Q: The target is an iron chaperone from Bacilli, with this sequence: METHQDFIDQLPTAEQQKRVHEVLTWIHSSFPNLEPVIKWNQPMFSHEDTYIIGLSTAKGHLSISPEVKALETFAGAIDQAGYSRAKGIFRIKWDEPVDYTLLEAIIQYNIDDKAGYKKFWR

The starting minibinder is: RSRLSKFLEKNDDKGLDRLFELLGKIDAKTEDMEKLKKKADEFLDKIKNKKISDEDFEKEVDQLIKAGDNIKFDDDQDNDKFIFIEIFGILDQ

Structure prediction before any mutation:
């Protein structure tokens, strides 16, 4: 798997393809300096060679991984948005609206917190 | 300039403790996940105790990443997938 479009194309339903395409497009258009990458067959965005955010899918939801530090920092806001959390991800059901204000805040936090960072992972 | 030396320059004792903390967030609901978690734990322990050669570090990192790439993650393993991605990404940088 080489591109974000390759990831979208293998999704089992048109609804999942549309949702994932919409979210990935929103991220890149809102943060044009992020670089789209594929690692472990998952779509991710990096900035200055550092990981910012990654996505995967499950039968019932979109999974979002902003690294454990960001997940812990935004735990309260994620809960207030109504999304379930695990230790390394939060989940948006396919029929739930995407909270783009929350997503923007998480991405901006990671860009700022990792400014000048020398490693891909925190 | 070995991969081990570069790794140790980037990851002090706090960095290793963070890797152990991340590993502790793995639920390991399958035999394959348990084996991978155990292999990663033993590998980190060798690094922490300075009981690994440059050659063995390189081999074991590559083996761990390859083992992780070969695991089929089911829907209920999405958390473990991203925790392993984070751990192996740190080991590979």
């Amino acid at each position: 798997m080489e591109t974000h479009q390759d990831f979208i194309d293998q999704l089992p339903t048109a609804e999942q393809q549309k949702r994932v395409h919409e979210v990935l497009t929103w991220i890149h258009s809102s943060f044009p300096n992020l670089e789209p990458v594929i690692k472990w067959n998952q779509p991710m965005f990096s900035h200055e060679d550092t990981y910012i955010i990654g996505l995967s899918t499950a039968k019932g939801h979109l999974s979002i991984s902003p690294e454990v530090k960001a997940l812990e920092t935004f735990a309260g806001a994620i809960d207030q948005a109504g999304y379930s959390r695990a230790k390394g991800i939060f989940r948006i059901k396919w029929d739930e609206p995407v909270d783009y204000t929350l997503l923007e805040a998480i991405i901006q936090y990671n860009i700022d917190d990792k400014a000048g960072y020398k490693k891909f992972w925190r | 300039r070995s991969r081990l030396s570069k790794f140790l320059e980037k990851n002090d004792d706090k960095g290793l403790d963070r890797l152990f903390e991340l590993l502790g967030k793995i639920d390991a609901k399958t035999e394959d996940m348990e084996k991978l978690k155990k292999k990663a734990d033993e590998f980190l322990d060798k690094i922490k105790n300075k009981k690994i050669s440059d050659e063995d570090f390189e081999k074991e990192v590559d083996q761990l990443i390859k083992a992780g790439d070969n695991i089929k993650f089911d829907d209920d393993q999405d958390n473990d997938k991203f925790i392993f991605i984070e751990i192996f990404g740190i080991l590979d940088q």

How does it sit?

A: Every structure and binding effect here is computed, not measured. The binder lays its fifth helix across the target's strands. Binder Phe82 rests on target Gly54, Leu55, Ser56, Ser65 and Ile89, while binder Asp78 hydrogen-bonds to target His61 and Ser63 and forms a salt bridge with Arg91. Binder Ile85 meets target Trp40, Met44 and Trp121.

Q: Take binder Lys25 to Arg, Asp78 to Asn, Lys81 to Asn and Ile85 to Lys. Besides the contacts just described, Lys25 pairs with target Glu72 and Lys81 touches target Gln42. Is binding affected?

A: It seems so: predicted binding weakens, and the mutant cannot be placed reliably. Losing Asp78's charge or putting lysine against a greasy patch could be responsible.

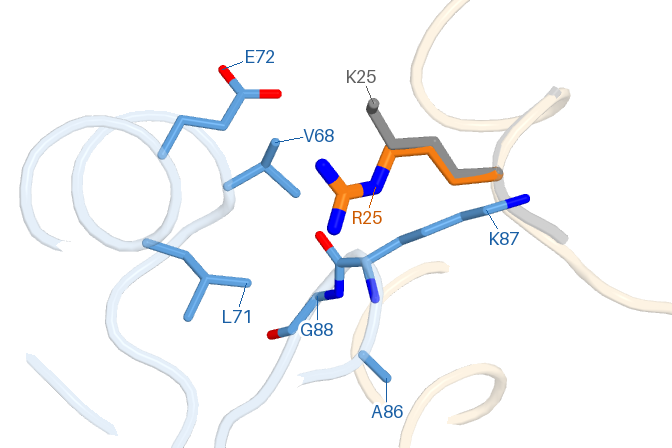
Lys25 to Arg, overlaid on the earlier pose near target Val68, Glu72 and Lys87, with the old side chain gray, the new orange and target residues blue. Only one of the repeated predictions is pictured each time, with dashes for its possible hydrogen bonds; only those that persist from model to model count as bonds in the text.

Q: Does Gly89 to Arg improve, impair or maintain binding? This fifth-helix glycine only grazes target Trp121.

A: It likely impairs it, and no dependable pose emerges. Arginine may be too bulky or too charged here.

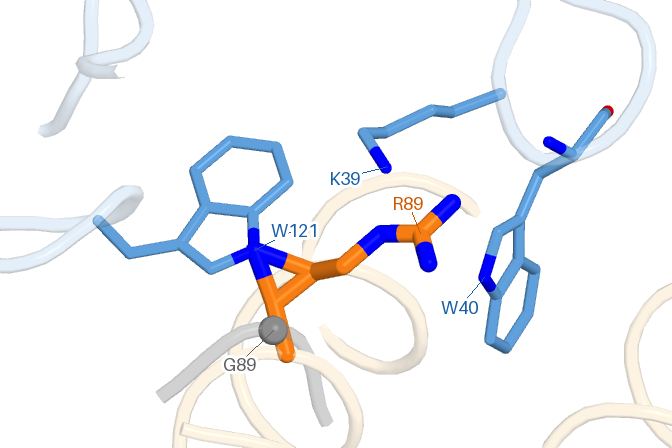
Gly89 to Arg near target Lys39, Trp40 and Trp121.

Q: Would Lys10 to Gln, Asn79 to Leu, Phe82 to Tyr and Glu86 to His strengthen binding? Lys10's backbone bonds to target Lys119, Asn79 bonds to the target's Lys87 and Gly88 backbone, and Glu86 lies against target Trp121 and Glu67.

A: No, predicted binding stays about the same. Those hydrogen bonds go, and Tyr82 shifts toward target Gly88. Removing the like-charge pairing with Glu67 may compensate.

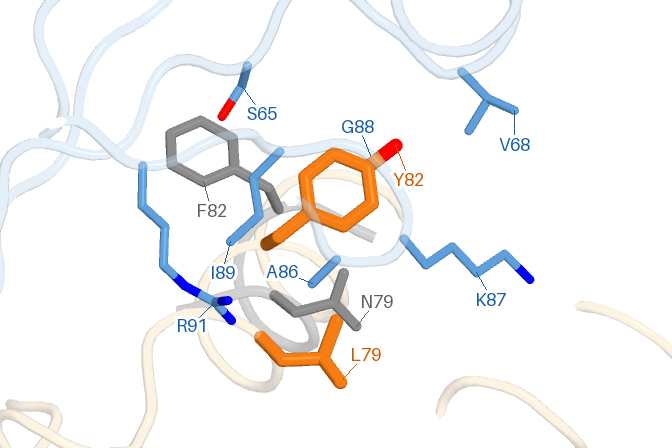
Phe82 to Tyr and Asn79 to Leu near target Ser65, Lys87, Gly88 and Ile89.

Q: Is Lys10 to Arg, at that first-helix contact with target Lys119, an improvement or a regression?

A: Neither; it is predicted to perform on par. Arginine leans on Lys119 without the hydrogen bond, suggesting that bond matters little.

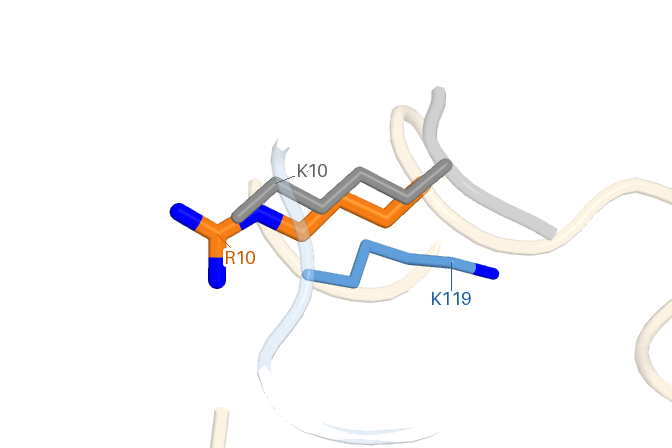
Lys10 to Arg beside target Lys119.

Q: Consider Asp78 to Glu, facing target His61, Ser63 and Arg91. Does it raise, lower or preserve binding?

A: It preserves it, in the model. The longer acid gives up the salt bridge but keeps both hydrogen-bond partners and adds target Ser56, apparently an even trade.

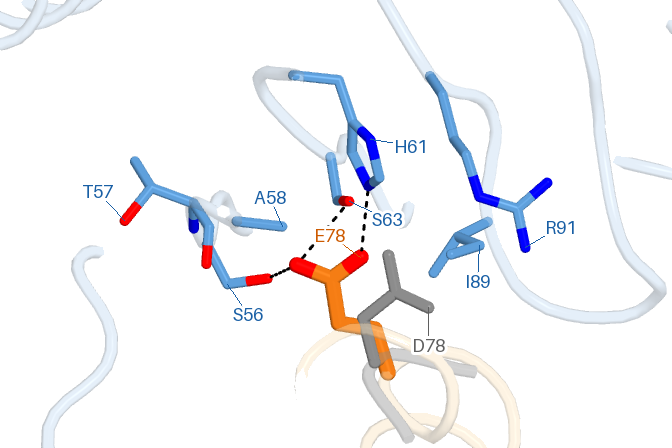
Asp78 to Glu near target Ser56, His61, Ser63 and Arg91.

Q: Would binding suffer with Asp75 to Glu? This loop residue touches target Ala58 and bonds to Lys59's backbone.

A: No, it is expected to hold steady. Glutamate makes the same contacts.

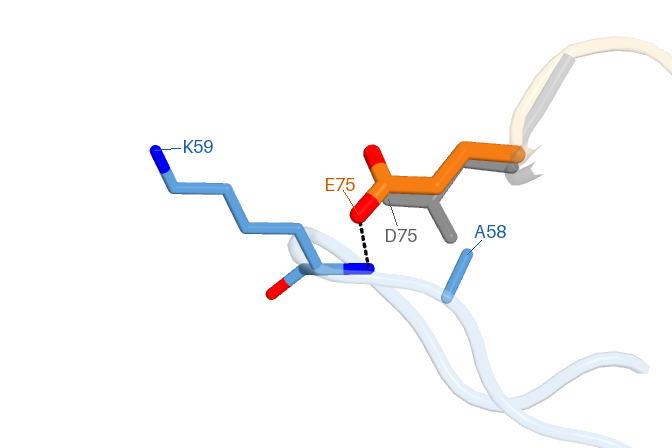
Asp75 to Glu beside target Ala58 and Lys59.

Q: Do Arg18 to Phe, Asp69 to Glu, Phe82 to Ser and Ile85 to Leu affect binding? Arg18 bonds to target Arg122's backbone, Asp69 touches target Trp40, and the other two lie in the central helix.

A: They don't appear to, as modelled. Phe18 loses the bond, while Glu69 and Leu85 keep their partners. Ser82 hydrogen-bonds to target Ser65 and Gly88, perhaps offsetting the lost ring.

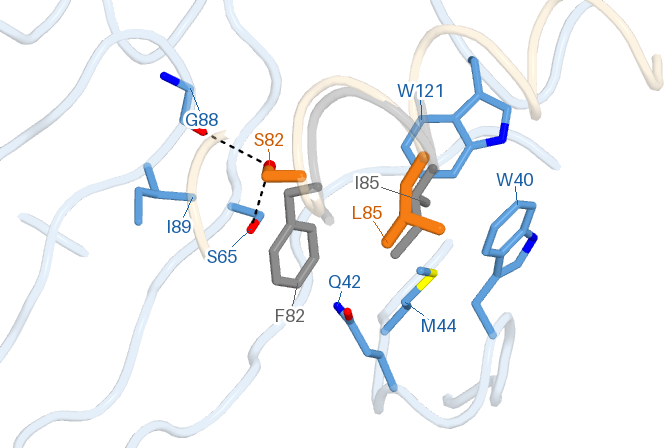
Phe82 to Ser and Ile85 to Leu near target Trp40, Met44, Ser65 and Gly88.

Q: What is your estimate for Phe82 to Trp, over the target strands around Gly54?

A: It likely improves binding greatly, and this becomes the working design. Tryptophan keeps the old contacts, reaches target Gln42, Met44 and Tyr51, and hydrogen-bonds to Ser56. Small target residues seem to leave room for a broad ring that can also donate a hydrogen bond.

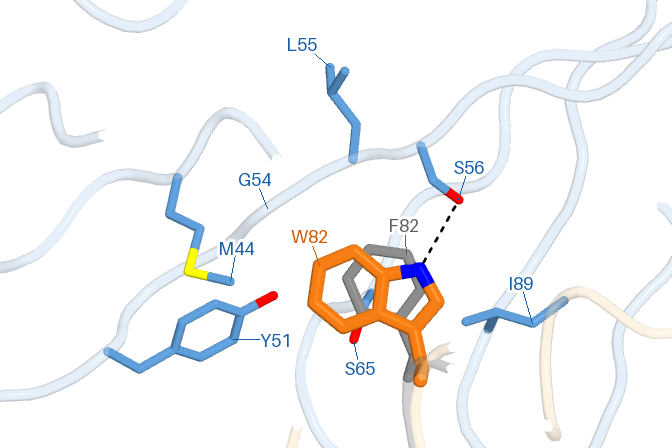
Phe82 to Trp among target Met44, Tyr51, Gly54, Ser56 and Ser65.

Q: Would adding Glu86 to His strengthen binding? Glu86 now rests against target Trp121 and bonds to it through the backbone.

A: No, predicted binding weakens sharply. Histidine still touches Trp121 and bonds to target Arg122's backbone, while binder Asp75 loses target Gly60 and His61. These shifts don't clearly explain so large a drop.

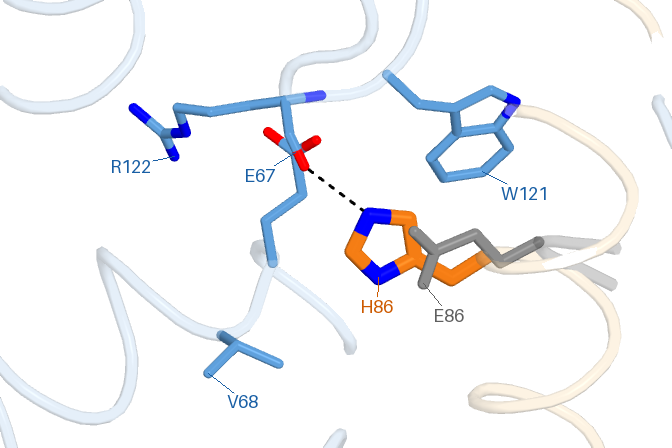
Glu86 to His near target Glu67, Trp121 and Arg122.

Q: How do Arg18 to Phe, Phe57 to Tyr, Glu86 to Gly and Ile90 to Lys compare with the working design? The first two have no lasting target contact; the others adjoin target Trp121, Ile90 only faintly.

A: A predicted regression. Lys90 reaches target Trp121 and Arg122, but Gly86 loses contact, and glycine may loosen the helix.

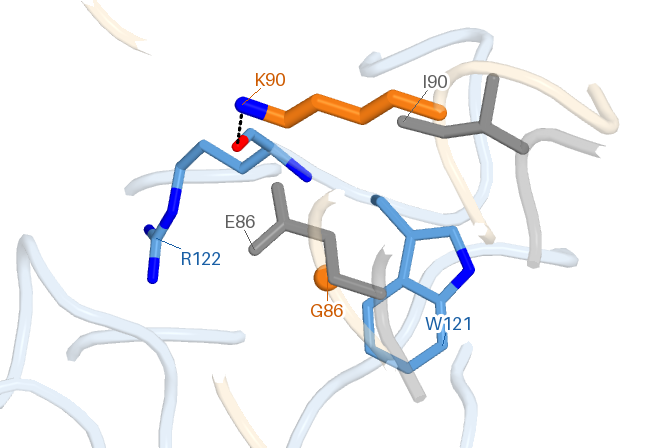
Ile90 to Lys and Glu86 to Gly near target Trp121 and Arg122.

Q: Consider Asn79 to Tyr, Trp82 to Asp, Gly89 to Trp and Asp92 to Gln. Asn79 bonds to target Gly88, Trp82 covers the strands, Gly89 skims target Trp40, and Asp92 bonds to it. Which way does binding go?

A: It falls steeply in the prediction, with no trustworthy pose. Replacing the large ring with a small charge is a plausible cause, though it isn't isolated.

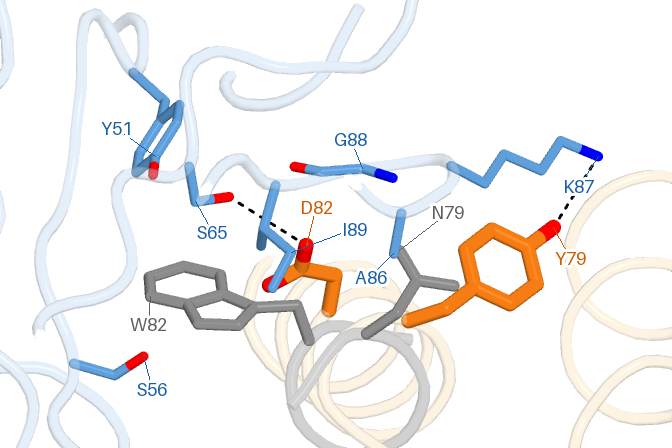
Trp82 to Asp and Asn79 to Tyr near target Tyr51, Ser56, Ser65 and Gly88.

Q: Would binding suffer with Asp75 to Ile, Asp78 to Glu, Asn79 to Asp and Gly89 to Ile? The first three hydrogen-bond around target Lys59, His61 and Gly88, respectively; Gly89 hardly touches anything.

A: Yes, it is expected to suffer badly. Glu78 and Asp79 keep their polar bonds, but Ile75 loses its own, and Ile89 presses against target Lys39, Met44, Phe120 and Trp121. Either isoleucine could be the trouble.

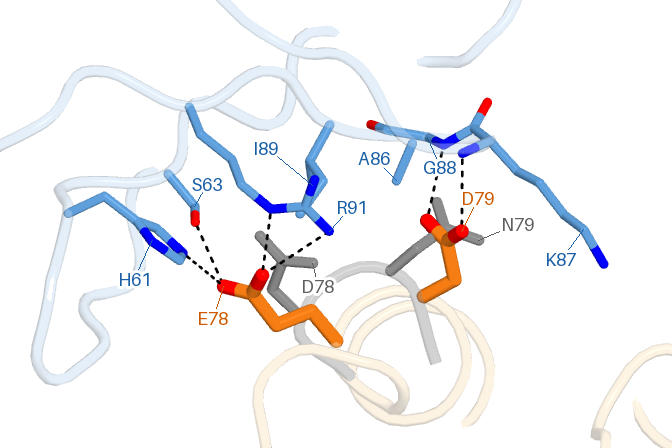
Asp78 to Glu and Asn79 to Asp near target His61, Ser63, Lys87 and Arg91.

Q: Does Glu86 to Gly alone, against target Trp121, affect binding?

A: It seems to: predicted binding weakens. The backbone bond survives, but the side-chain contact goes, and the helix may be less stable.

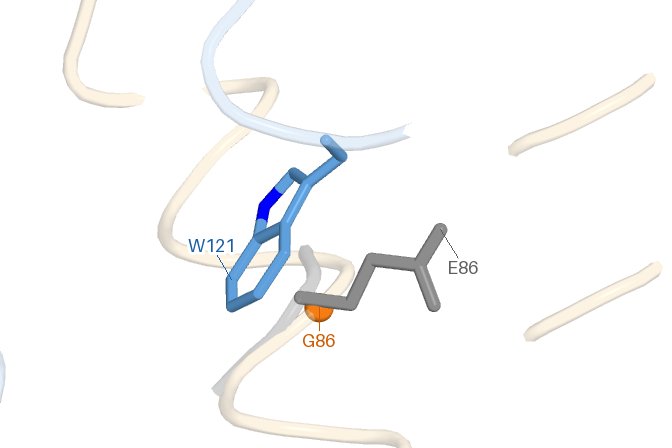
Glu86 to Gly beside target Trp121.

Q: What do you expect from Asn79 to Thr, Lys81 to Arg, Ile85 to Val and Asp92 to Glu? Asn79 bonds to target Gly88, Lys81 brushes target Gln42, Ile85 touches target Trp40, Gln42 and Trp121, and Asp92 bonds to Trp40.

A: They likely impair binding. Arg81 and Glu92 change little, but Thr79 drops the hydrogen bond and the shorter Val85 misses Gln42; either loss may contribute.

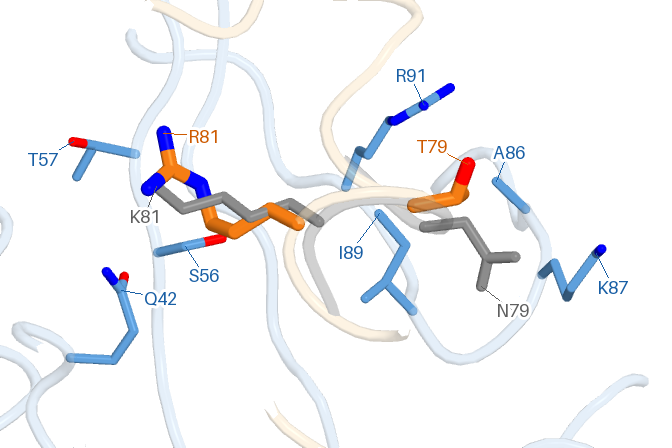
Asn79 to Thr and Lys81 to Arg near target Gln42, Ser56, Ala86 and Lys87.

Q: Would Lys10 to Asn, Asp69 to Gln, Ile83 to Leu and Glu86 to His strengthen binding? Lys10 and Ile83 now lack stable contacts, Asp69 grazes target Trp40, and Glu86 meets target Trp121.

A: Yes, predicted binding gets stronger, making this the working design. Asn10 hydrogen-bonds to target Lys119, Gln69 settles against Trp40, Leu83 meets target Lys87, and His86 bonds to target Arg122's backbone. Since His86 alone was harmful, the gain presumably depends on its companions, though none can be singled out.

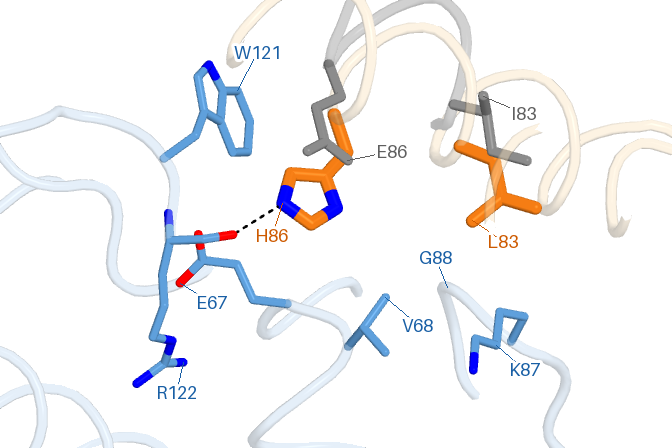
Glu86 to His and Ile83 to Leu near target Lys87, Trp121 and Arg122.

Q: Are Asn10 to Phe, Lys25 to Arg, Ile65 to Met and Asp78 to Leu an improvement or a regression? They currently meet target Lys119, Lys87, Trp40 (faintly) and the His61, Ser63 and Arg91 cluster, respectively.

A: A predicted regression. Arg25 gains a salt bridge with target Glu72, but Phe10 loses its hydrogen bond and Leu78 merely touches target Ser56. Abandoning the polar cluster is a likely cost.

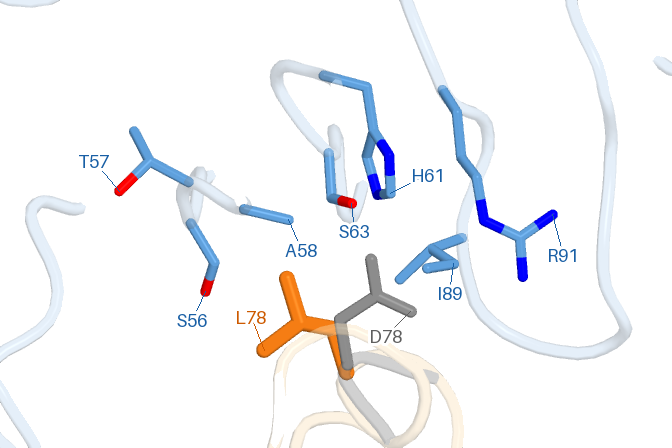
Asp78 to Leu near target Ser56, His61, Ser63 and Arg91.

Q: Consider Glu21 to Ile, Leu22 to Tyr, Gly68 to Asn and Asp78 to Phe. Glu21 pairs with target Lys87, Leu22 touches it, Gly68 skims target Trp40, and Asp78 holds the polar cluster. What happens to binding?

A: It drops heavily in the model. Ile21 and Asn68 make no lasting contact, Tyr22 moves to target Val68, and Phe78 turns toward target Ser56, Thr57 and Ala58. Greasy contacts seem a poor substitute for the lost salt bridges and hydrogen bonds.

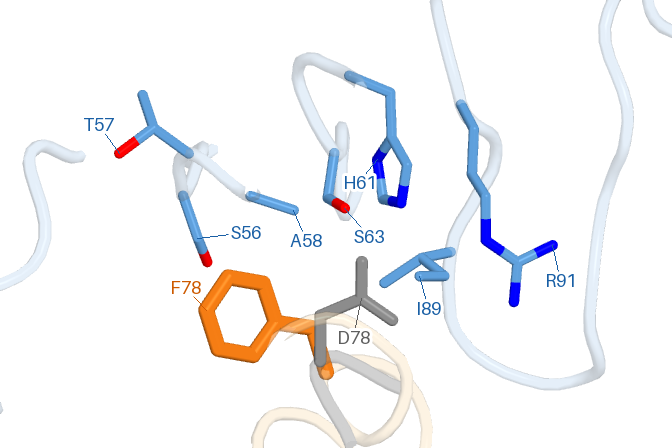
Asp78 to Phe near target Ser56, Thr57, Ala58, His61 and Arg91.

Q: Would binding suffer with Arg18 to Ala, Leu22 to Tyr, Lys81 to Glu and Ile85 to Gln? Arg18 and Lys81 bond to target Arg122 and Gln42, Leu22 touches target Lys87, and Ile85 spans target Trp40 and Trp121.

A: Yes, severely, the prediction says. Tyr22 adds target Val68, but both hydrogen bonds vanish and Gln85 loses Trp121. A polar side chain probably suits those rings poorly.

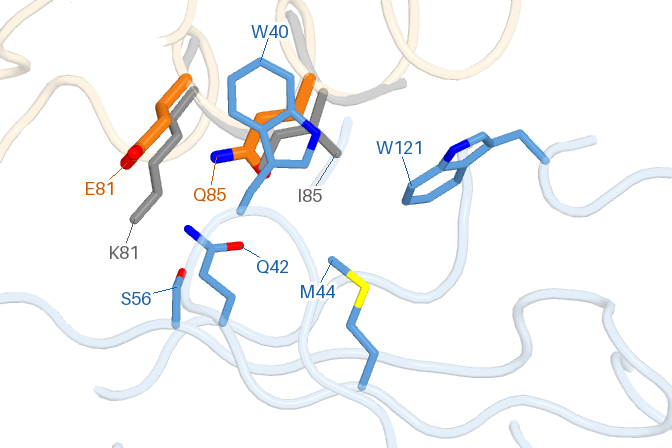
Ile85 to Gln and Lys81 to Glu near target Trp40, Gln42 and Trp121.

Q: Which design comes out best?

A: The one carrying Asn10, Gln69, Trp82, Leu83 and His86, predicted to bind far better than the start, with a confidently modelled interface: RSRLSKFLENNDDKGLDRLFELLGKIDAKTEDMEKLKKKADEFLDKIKNKKISDEDFEKEVDQLIKAGQNIKFDDDQDNDKWLFIHIFGILDQ

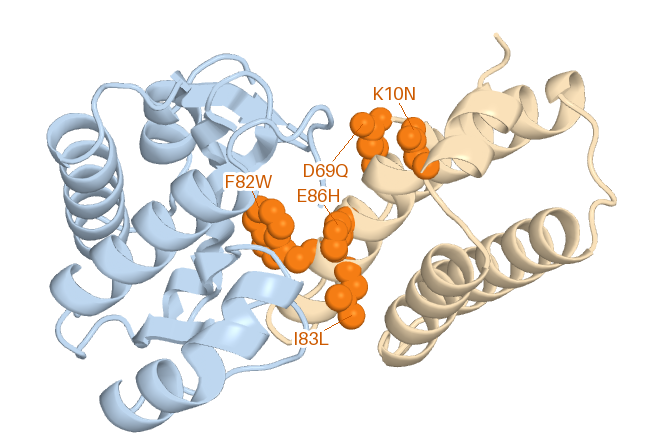
The final complex, target pale blue and binder pale orange, with side chains changed from the start as orange spheres.

Q: What does this target want from a binder?

A: The predictions most clearly favor tryptophan at binder position 82, covering the strands and bonding to target Ser56. They also favor an acid at 78 for target His61 and Ser63, an acid at 75 by target Lys59, and isoleucine or leucine at 85 against target Trp40 and Trp121. Asn79 usefully meets the target's Gly88 loop, and His86 is favored only alongside Asn10, Gln69 and Leu83.

They disfavor glycine at 86 and arginine at 89. Greasy residues at 75 or 78, polar ones at 85, aspartate at 82 and other bulky residues at 89 also look unwise, though that evidence comes only from combined swaps.